# Redesigning a minibinder for a hydrogenase maturation protease

The target is a bacterial hydrogenase maturation protease.

Target sequence: MNPDNESPFDALYAAEVMVLGIGCILYSDEGFGVRVVEKMEKQYEFSDNVLLVDGGVLGVNLLGVISKPEHLIVVDAIRNKGNPGDLYRLEGDAIPDRIRAKNSLHQVDFLEALTLCKALDKVPKTVIIGVEPQDIDTQSLELTPPVQARVDPVIEMVLVELDRLGVSYKKGITDNVSCNPLQNNPH

Starting binder sequence: PPHYGRPFLHLTPEQQAEAIRVFGETLERTGDKDEAFRAYNELYARYMAEDAVALRAELARRAQ

Folding the sequences together gives this model.
Amino acid sequence: MNPDNESPFDALYAAEVMVLGIGCILYSDEGFGVRVVEKMEKQYEFSDNVLLVDGGVLGVNLLGVISKPEHLIVVDAIRNKGNPGDLYRLEGDAIPDRIRAKNSLHQVDFLEALTLCKALDKVPKTVIIGVEPQDIDTQSLELTPPVQARVDPVIEMVLVELDRLGVSYKKGITDNVSCNPLQNNPH
Amino acid sequence: PPHYGRPFLHLTPEQQAEAIRVFGETLERTGDKDEAFRAYNELYARYMAEDAVALRAELARRAQ
Repeated sequence: MNPDNESPFDALYAAEVMVLGIGCILYSDEGFGVRVVEKMEKQYEFSDNVLLVDGGVLGVNLLGVISKPEHLIVVDAIRNKGNPGDLYRLEGDAIPDRIRAKNSLHQVDFLEALTLCKALDKVPKTVIIGVEPQDIDTQSLELTPPVQARVDPVIEMVLVELDRLGVSYKKGITDNVSCNPLQNNPH
Repeated sequence: PPHYGRPFLHLTPEQQAEAIRVFGETLERTGDKDEAFRAYNELYARYMAEDAVALRAELARRAQ
């Protein structure tokens, strides 16, 4: 082993549970996984045993990321010859075969990283939650309408997985707390 | 509850904007989508690695 060949992600926080959004936000629905994780972070607070990760387009660096947790929940856009907005849930030993049969180039990098995790006996228990995209070729920061409509349902699917794992979280929207006439209660 | 937080590893808004700018500027200069995407990816990965170090340090500080 080359001692200078440390992953740039060796310092990554090693939470028990990771929620990983992958895909490229530059190309419309390719960014779906990242957009879901971004919205989850804005809407919820999670216990420290959960790490949300924008895995974006990390490619080969995914090995250093996904080898850390015990449980991995992946959110991604997956072409599976369905209608735009169709939802998928993949888990267990079926994941490599399903992705290999129907994946895009970005999904090949994830599958390779997962396969290497298995070879190194560092494989997390993995669930992939996917949406059928409408457009992954147009340069746009926006999701298409049918895929945008699936962001909230997919967040709920991820929360169900977290519930199954016994993870603590709470809806964290604390908008305006003032309103109290503090003039009657000096500080 | 001492340990609810928002542990989220992602680019800051400033880092994201810079990576998007680098993609756009490289594409405009070269006309080469693959080169622009590589430049974006390299910057994205660098920022994420820096943010991973910062997140780990922050969490270690909280554990004291």

All structures and outcomes here are computational predictions, assessed at the binding interface rather than measured.

## 1. F23L/Y44Q

Binder Phe23, in helix 1, rests on target Leu26 and Gln139. Binder Tyr44, in helix 2, touches target Gly56 and hydrogen-bonds to Asp54. What is the predicted effect of F23L/Y44Q?

Result: Very unfavourable, so the starting design remains the current lead. The candidate cannot be placed reliably on the target. Losing both rings may remove too much packing surface, though neither swap is isolated.

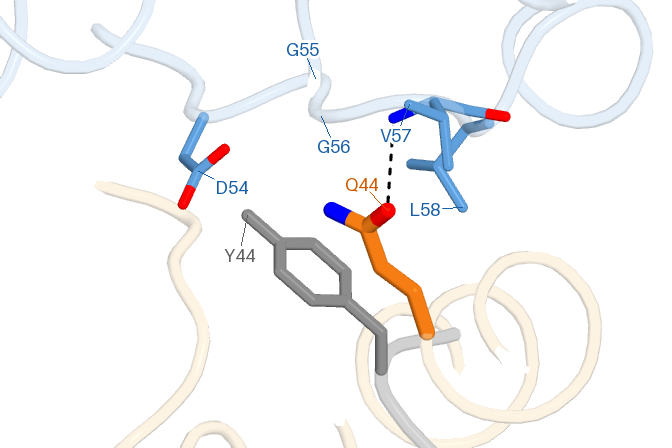
Y44Q beside target Asp54 to Leu58, with the old side chain gray, the new one orange and target residues blue. Dashes in these pictures mark polar contacts in a single prediction; the text follows the consensus of the predictions, so the two can differ.

## 2. G5K/F23Y/Y44Q/A49I

Binder Phe23 and Tyr44 change again, along with loop residue Gly5, whose backbone bonds to target Phe46, and helix 2 residue Ala49, which meets target Pro8 and Phe9. Is predicted binding better, worse or the same?

Result: Far worse, and no convincing binding arrangement emerges. Y44Q is a suspect because the previous candidate shares it, but the other swaps could also contribute.

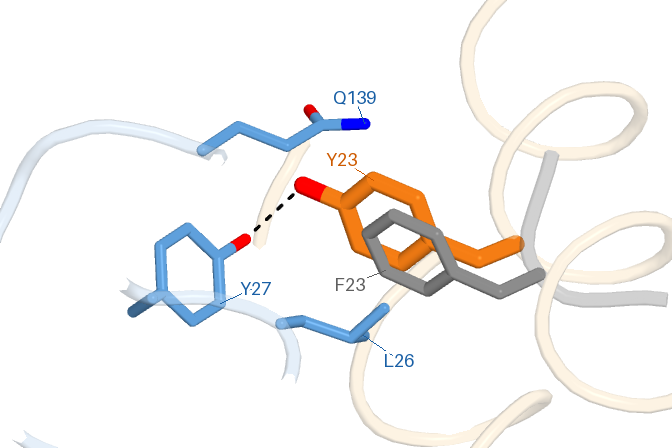
F23Y beside target Leu26, Tyr27 and Gln139.

## 3. P7T/Y40I/A52K/L59Y

Binder loop residue Pro7 pairs its backbone with target Leu52. Along binder helix 2, Tyr40 covers target Leu26 and Val57, Ala52 meets target Leu12, and Leu59 meets target Tyr13. Are these swaps predicted to harm or help?

Result: Very harmful, apparently. The modelled complex is too uncertain to show why, although a charged lysine could be a poor neighbour for target Leu12.

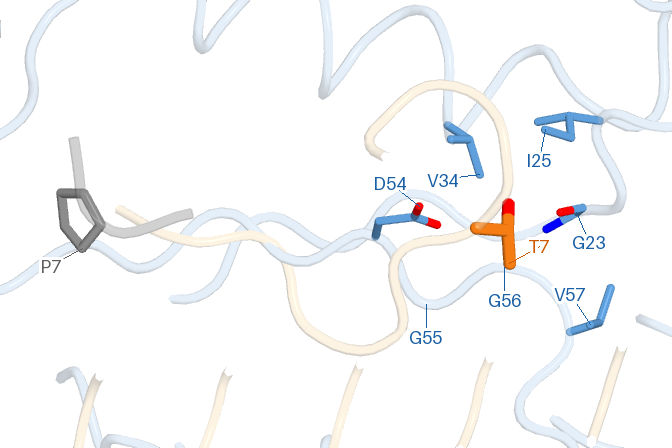
P7T, laid onto the earlier design's pose, with target residues including Ile25, Val34 and Asp54.

## 4. F8M/Y44F

Binder loop residue Phe8 lies against target Val37, Glu38, Glu41 and the Leu52 to Asp54 strand. Binder Tyr44 hydrogen-bonds to that same Asp54. Does F8M/Y44F retain, exceed or fall short of the current lead's predicted binding?

Result: It exceeds it and becomes the current lead. Binder Met8 keeps target Val37, Glu38, Glu41 and Leu52, while binder Phe44 gives up the hydrogen bond and spreads over target Gly55 to Leu58. A nonpolar ring plausibly suits this loop of glycines and hydrophobic residues, but either swap could supply the gain.

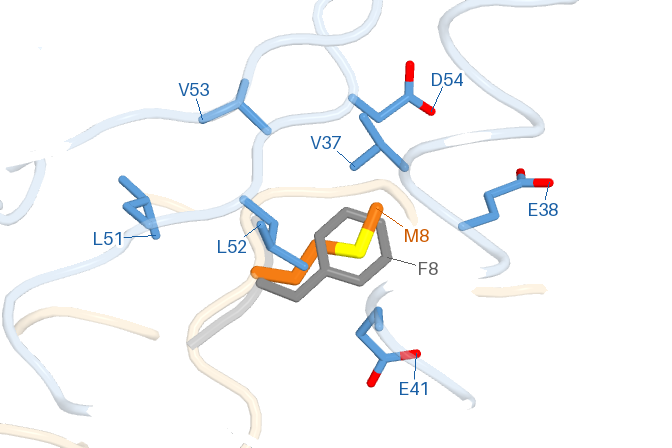
F8M beside target Val37, Glu38, Glu41 and Leu51 to Asp54.

## 5. P7F

Binder Pro7 holds target Leu52 through a backbone hydrogen bond. Is predicted binding preserved with phenylalanine here?

Result: Preserved and improved, so P7F is carried forward. The backbone bond survives, and binder Phe7 reaches target Asp48. Next door, binder Arg6 gains a salt bridge to target Glu45 and a hydrogen bond to the target's Lys42 backbone, so the benefit may come partly from the loop settling differently.

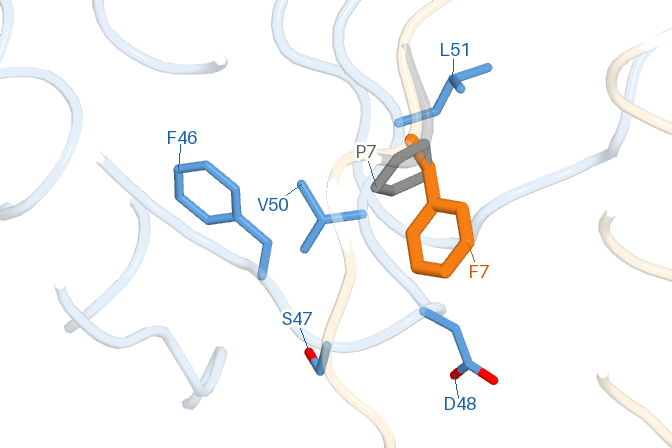
P7F beside target Phe46, Ser47, Asp48, Val50 and Leu51.

## 6. G5S/F7P

Binder Gly5 bonds to the backbone of target Phe46, while binder Phe7 engages target Asp48 and Leu52. Should we expect G5S/F7P to bind worse than the current lead?

Result: No, predicted binding is about the same, and neither swap is kept. The backbone bonds to target Phe46 and Leu52 persist, although the Asp48 contact goes. Serine may offset the return of proline, or phenylalanine's advantage may depend on its surroundings.

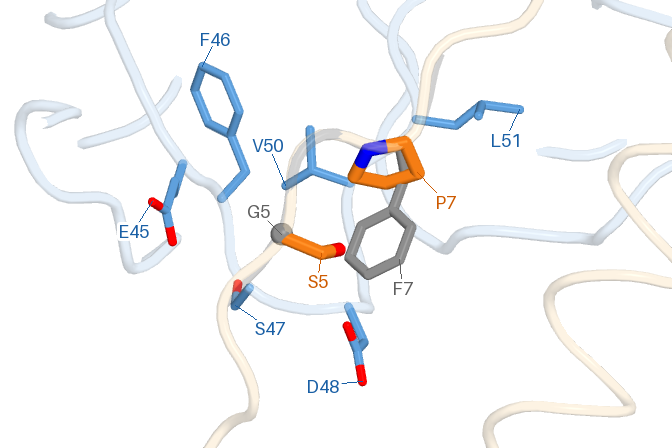
F7P and G5S beside target Glu45 to Asp48, Val50 and Leu51.

## 7. H3R

His3, near the start of the binder's loop, pairs its backbone with target Asp48. How does H3R affect computed binding?

Result: The effect is neutral, and histidine stays. Binder Arg3 makes the same bond, which probably explains the tolerance, since backbone pairing needs no particular side chain.

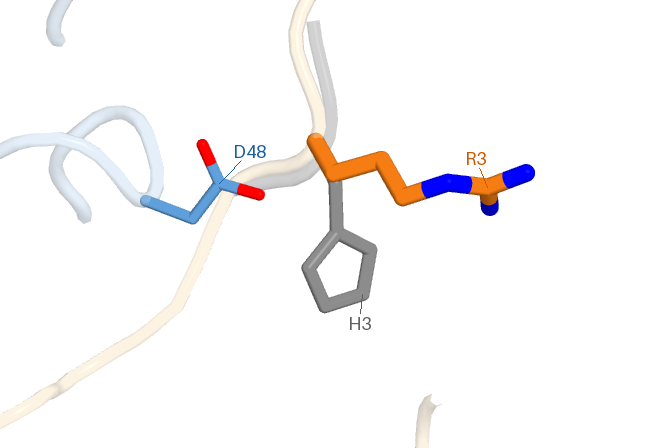
H3R beside target Asp48.

## 8. H10K/Q16R/N41S/L59R

Binder loop residue His10 grazes target Asp54, and Gln16 in binder helix 1 rests on target Ile25. In helix 2, binder Asn41 and Leu59 meet target Val57 and Tyr13, respectively. Is this candidate predicted to bind better, worse or the same?

Result: Better, and it becomes the current lead. Binder Lys10 forms a salt bridge with target Glu41. Binder Arg16 keeps target Ile25 and bridges to Glu38 and Asp54, despite the target's positive Arg35 nearby. Binder Arg59 hydrogen-bonds to target Tyr13 and pairs with Asp48, while binder Ser41 only brushes target Val57. Matching these acidic patches with positive charges probably helps, though no single swap can take the credit.

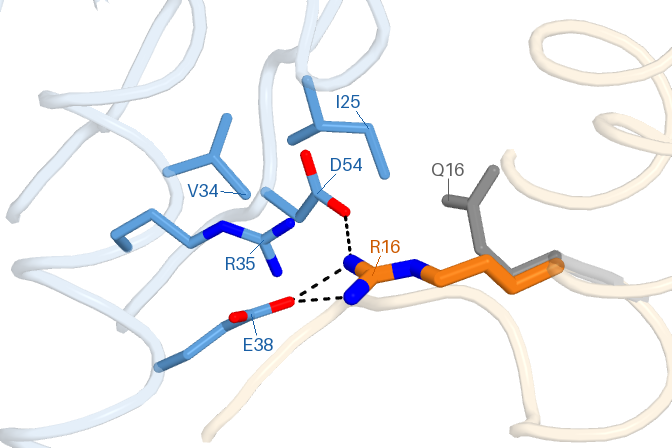
Q16R beside target Ile25, Val34, Arg35, Glu38 and Asp54.

## 9. L9K

Binder loop residue Leu9 tucks against target Leu12 and Val53, while its backbone pairs with target Leu52 and Asp54. Is L9K harmful or helpful in the prediction?

Result: Very harmful, apparently, so leucine stays. Binder Lys9 keeps the backbone bonds but leaves that hydrophobic patch for target Tyr13. Backbone pairing alone seems insufficient here, and the patch offers nothing to compensate a buried charge.

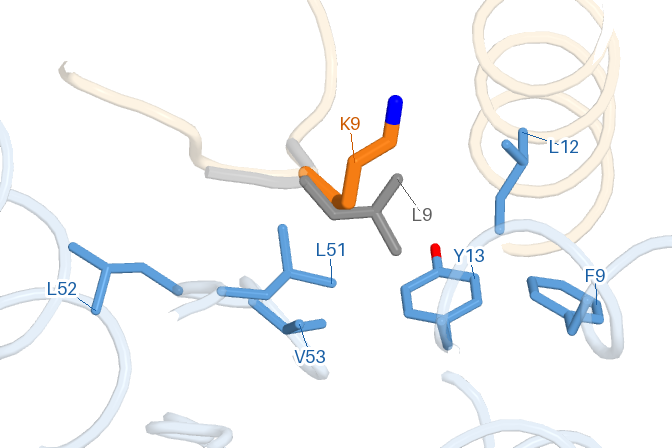
L9K beside target Phe9, Leu12, Tyr13 and Leu51 to Val53.

## 10. R16L

Binder Arg16 lies on target Ile25 and bridges to Glu38 and Asp54, close to target Arg35. Does R16L match, exceed or fall short of the current lead's computed binding?

Result: It falls far short, with no dependable placement on the target. Leucine can pack but cannot form salt bridges, which suggests that attraction to the acids outweighs repulsion from target Arg35.

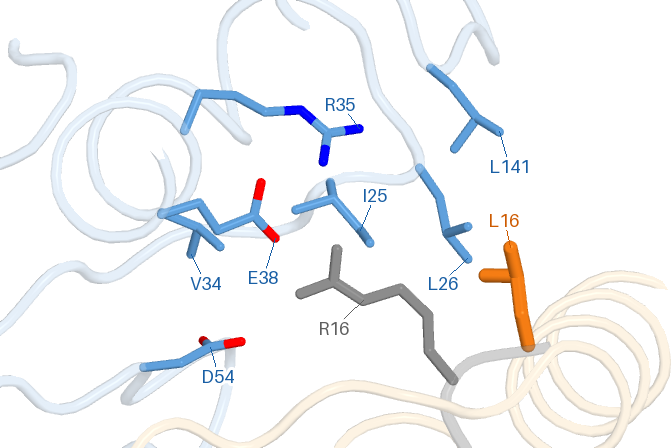
R16L among target residues including Ile25, Arg35, Glu38 and Asp54.

## 11. Y4W/Y40N/F44M/R62K

Binder loop residue Tyr4 skims target Glu45. In helix 2, binder Tyr40 covers target Leu26 and Val57, binder Phe44 spans target Asp54 to Leu58, and binder Arg62 pairs with target Asp48. Does predicted binding survive these swaps?

Result: No, it is greatly reduced, and the binder's position becomes uncertain. Removing the rings at binder positions 40 and 44 is a plausible cause, though the effects cannot be separated.

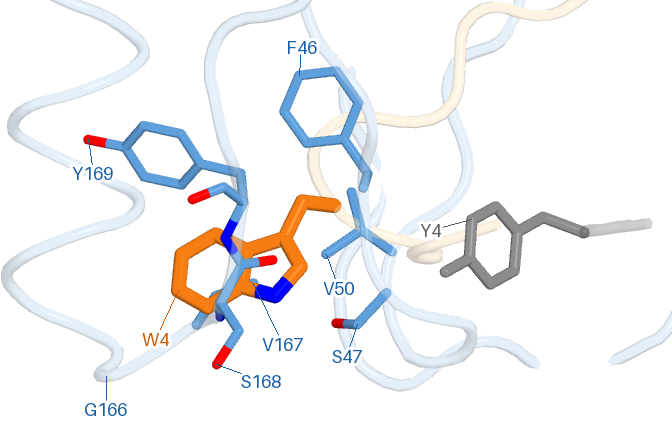
Y4W, laid onto the earlier design's pose, with target Phe46, Ser47, Val50 and Gly166 to Tyr169.

## 12. A45S

Ala45 in binder helix 2 has only glancing contact with target Phe9, Leu58 and Asn61. In choosing what to keep, should we expect weaker binding from A45S?

Result: No, it should bind about as well, and the current lead stands. Binder Ser45 remains on the fringe, where a small hydroxyl probably neither gains nor costs much.

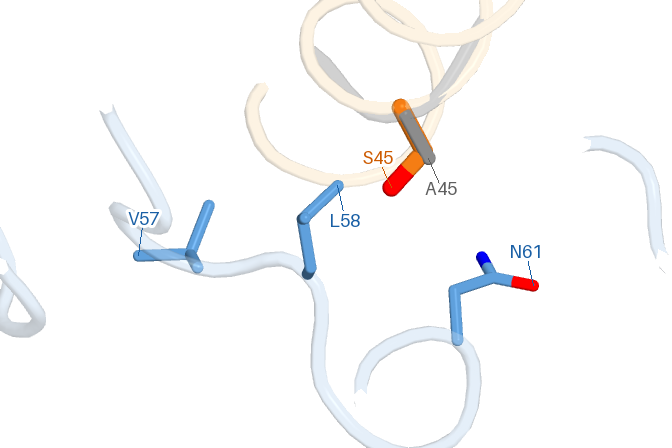
A45S beside target Val57, Leu58 and Asn61.

## 13. R59A

Binder Arg59 hydrogen-bonds to target Tyr13 and engages both the backbone and the charge of target Asp48. What is the predicted effect of trimming it to alanine?

Result: Neutral, and arginine is retained. Binder Ala59 still touches target Tyr13 but loses the polar interactions. These appear dispensable, perhaps because water competes for them.

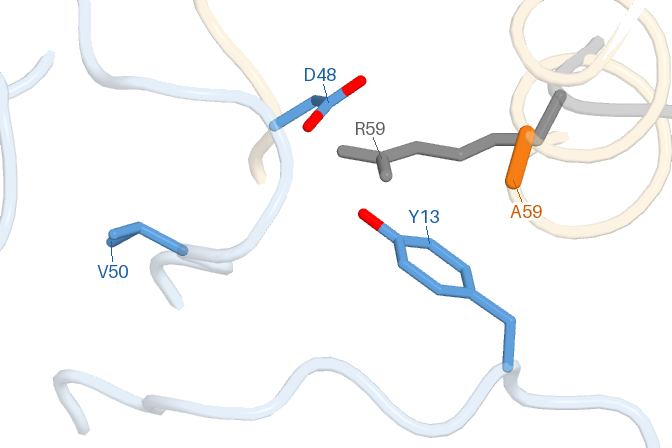
R59A beside target Tyr13, Asp48 and Val50.

## 14. A52Y/R59F

Binder Ala52 sits against target Phe9 and Leu12, and binder Arg59 against target Tyr13 and Asp48. With aromatic rings at both positions, is modelled binding better, worse or the same?

Result: Worse, so neither swap is kept. Binder Tyr52 instead meets target Val65 and bonds to the Gly64 backbone, while binder Phe59 shifts to target Glu16 and Leu51. Tyrosine may be too large for alanine's niche. Losing Arg59 alone is tolerated, but phenylalanine there could carry its own cost.

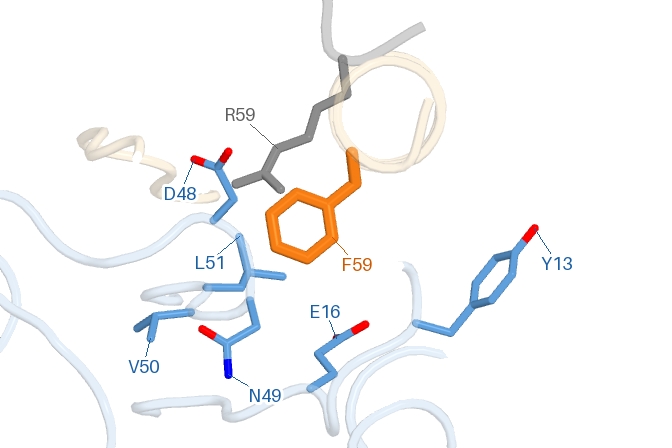
R59F beside target Tyr13, Glu16 and Asp48 to Leu51.

## 15. F44S

Binder Phe44 lies across target Asp54 to Leu58. Is serine here predicted to be harmful or helpful?

Result: Harmful, apparently, so phenylalanine stays. Binder Ser44 scarcely reaches target Leu58, and a new hydrogen bond from binder Ser41 to the target's Val57 backbone does not make up the loss. This glycine-rich surface probably needs a broad side chain to cover it.

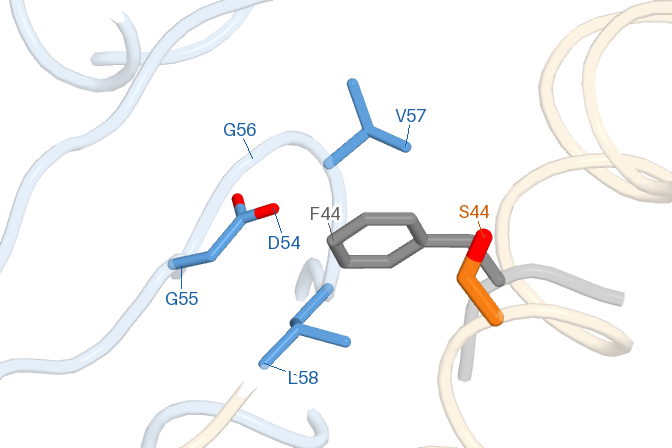
F44S beside target Asp54 to Leu58.

## 16. R6I/R59E

In the current lead, binder loop residue Arg6 has no consistent target partner, while binder Arg59 engages target Tyr13 and Asp48. Does R6I/R59E retain, exceed or fall short of that design's predicted binding?

Result: It retains it, and the current lead is unchanged. Binder Ile6 rests on target Glu41 and Glu45, and binder Glu59 keeps only target Tyr13. Together with R59A, this suggests that charge at position 59 matters little, although Ile6 could mask a loss.

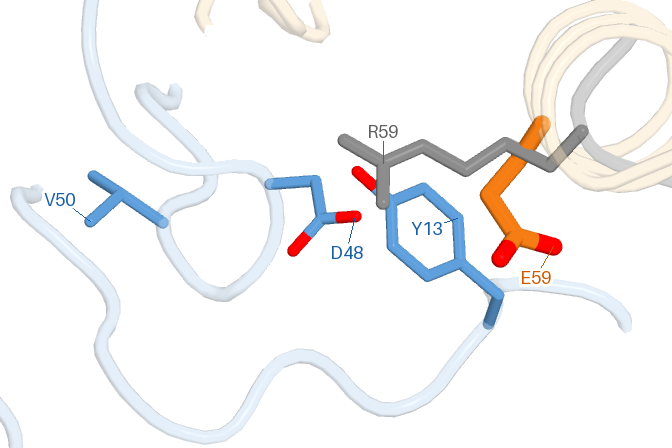
R59E beside target Tyr13, Asp48 and Val50.

## What the predictions favor

The best design is candidate 8, which carries P7F/F8M/H10K/Q16R/N41S/Y44F/L59R and is predicted to bind far better than the start.

Final binder sequence: PPHYGRFMLKLTPEQRAEAIRVFGETLERTGDKDEAFRAYSELFARYMAEDAVALRAERARRAQ

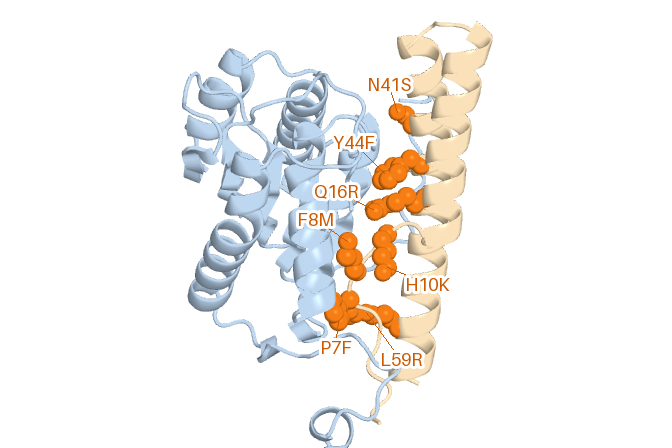
The final complex, with the target pale blue, the binder pale orange and side chains that differ from the start as orange spheres.

The predictions favor a binder loop that pairs its backbone with the target's Leu52 to Asp54 strand. Binder Phe7 and Met8 fit along it, and position 9 calls for a hydrophobic side chain such as leucine against target Leu12 and Val53.

On the helices, they favor arginine at binder position 16, reaching target Glu38 and Asp54, and an aromatic ring at 44, covering target Gly55 to Leu58. Keeping binder Phe23, Tyr40 and a small residue at 52, and adding Lys10, also looks sensible, though that evidence comes from combined swaps.

Binder positions 3, 45 and 59 tolerate some change, so not every salt bridge needs protecting. The predictions argue most directly against lysine at binder position 9, leucine in place of the charge at 16, and a small polar side chain at 44.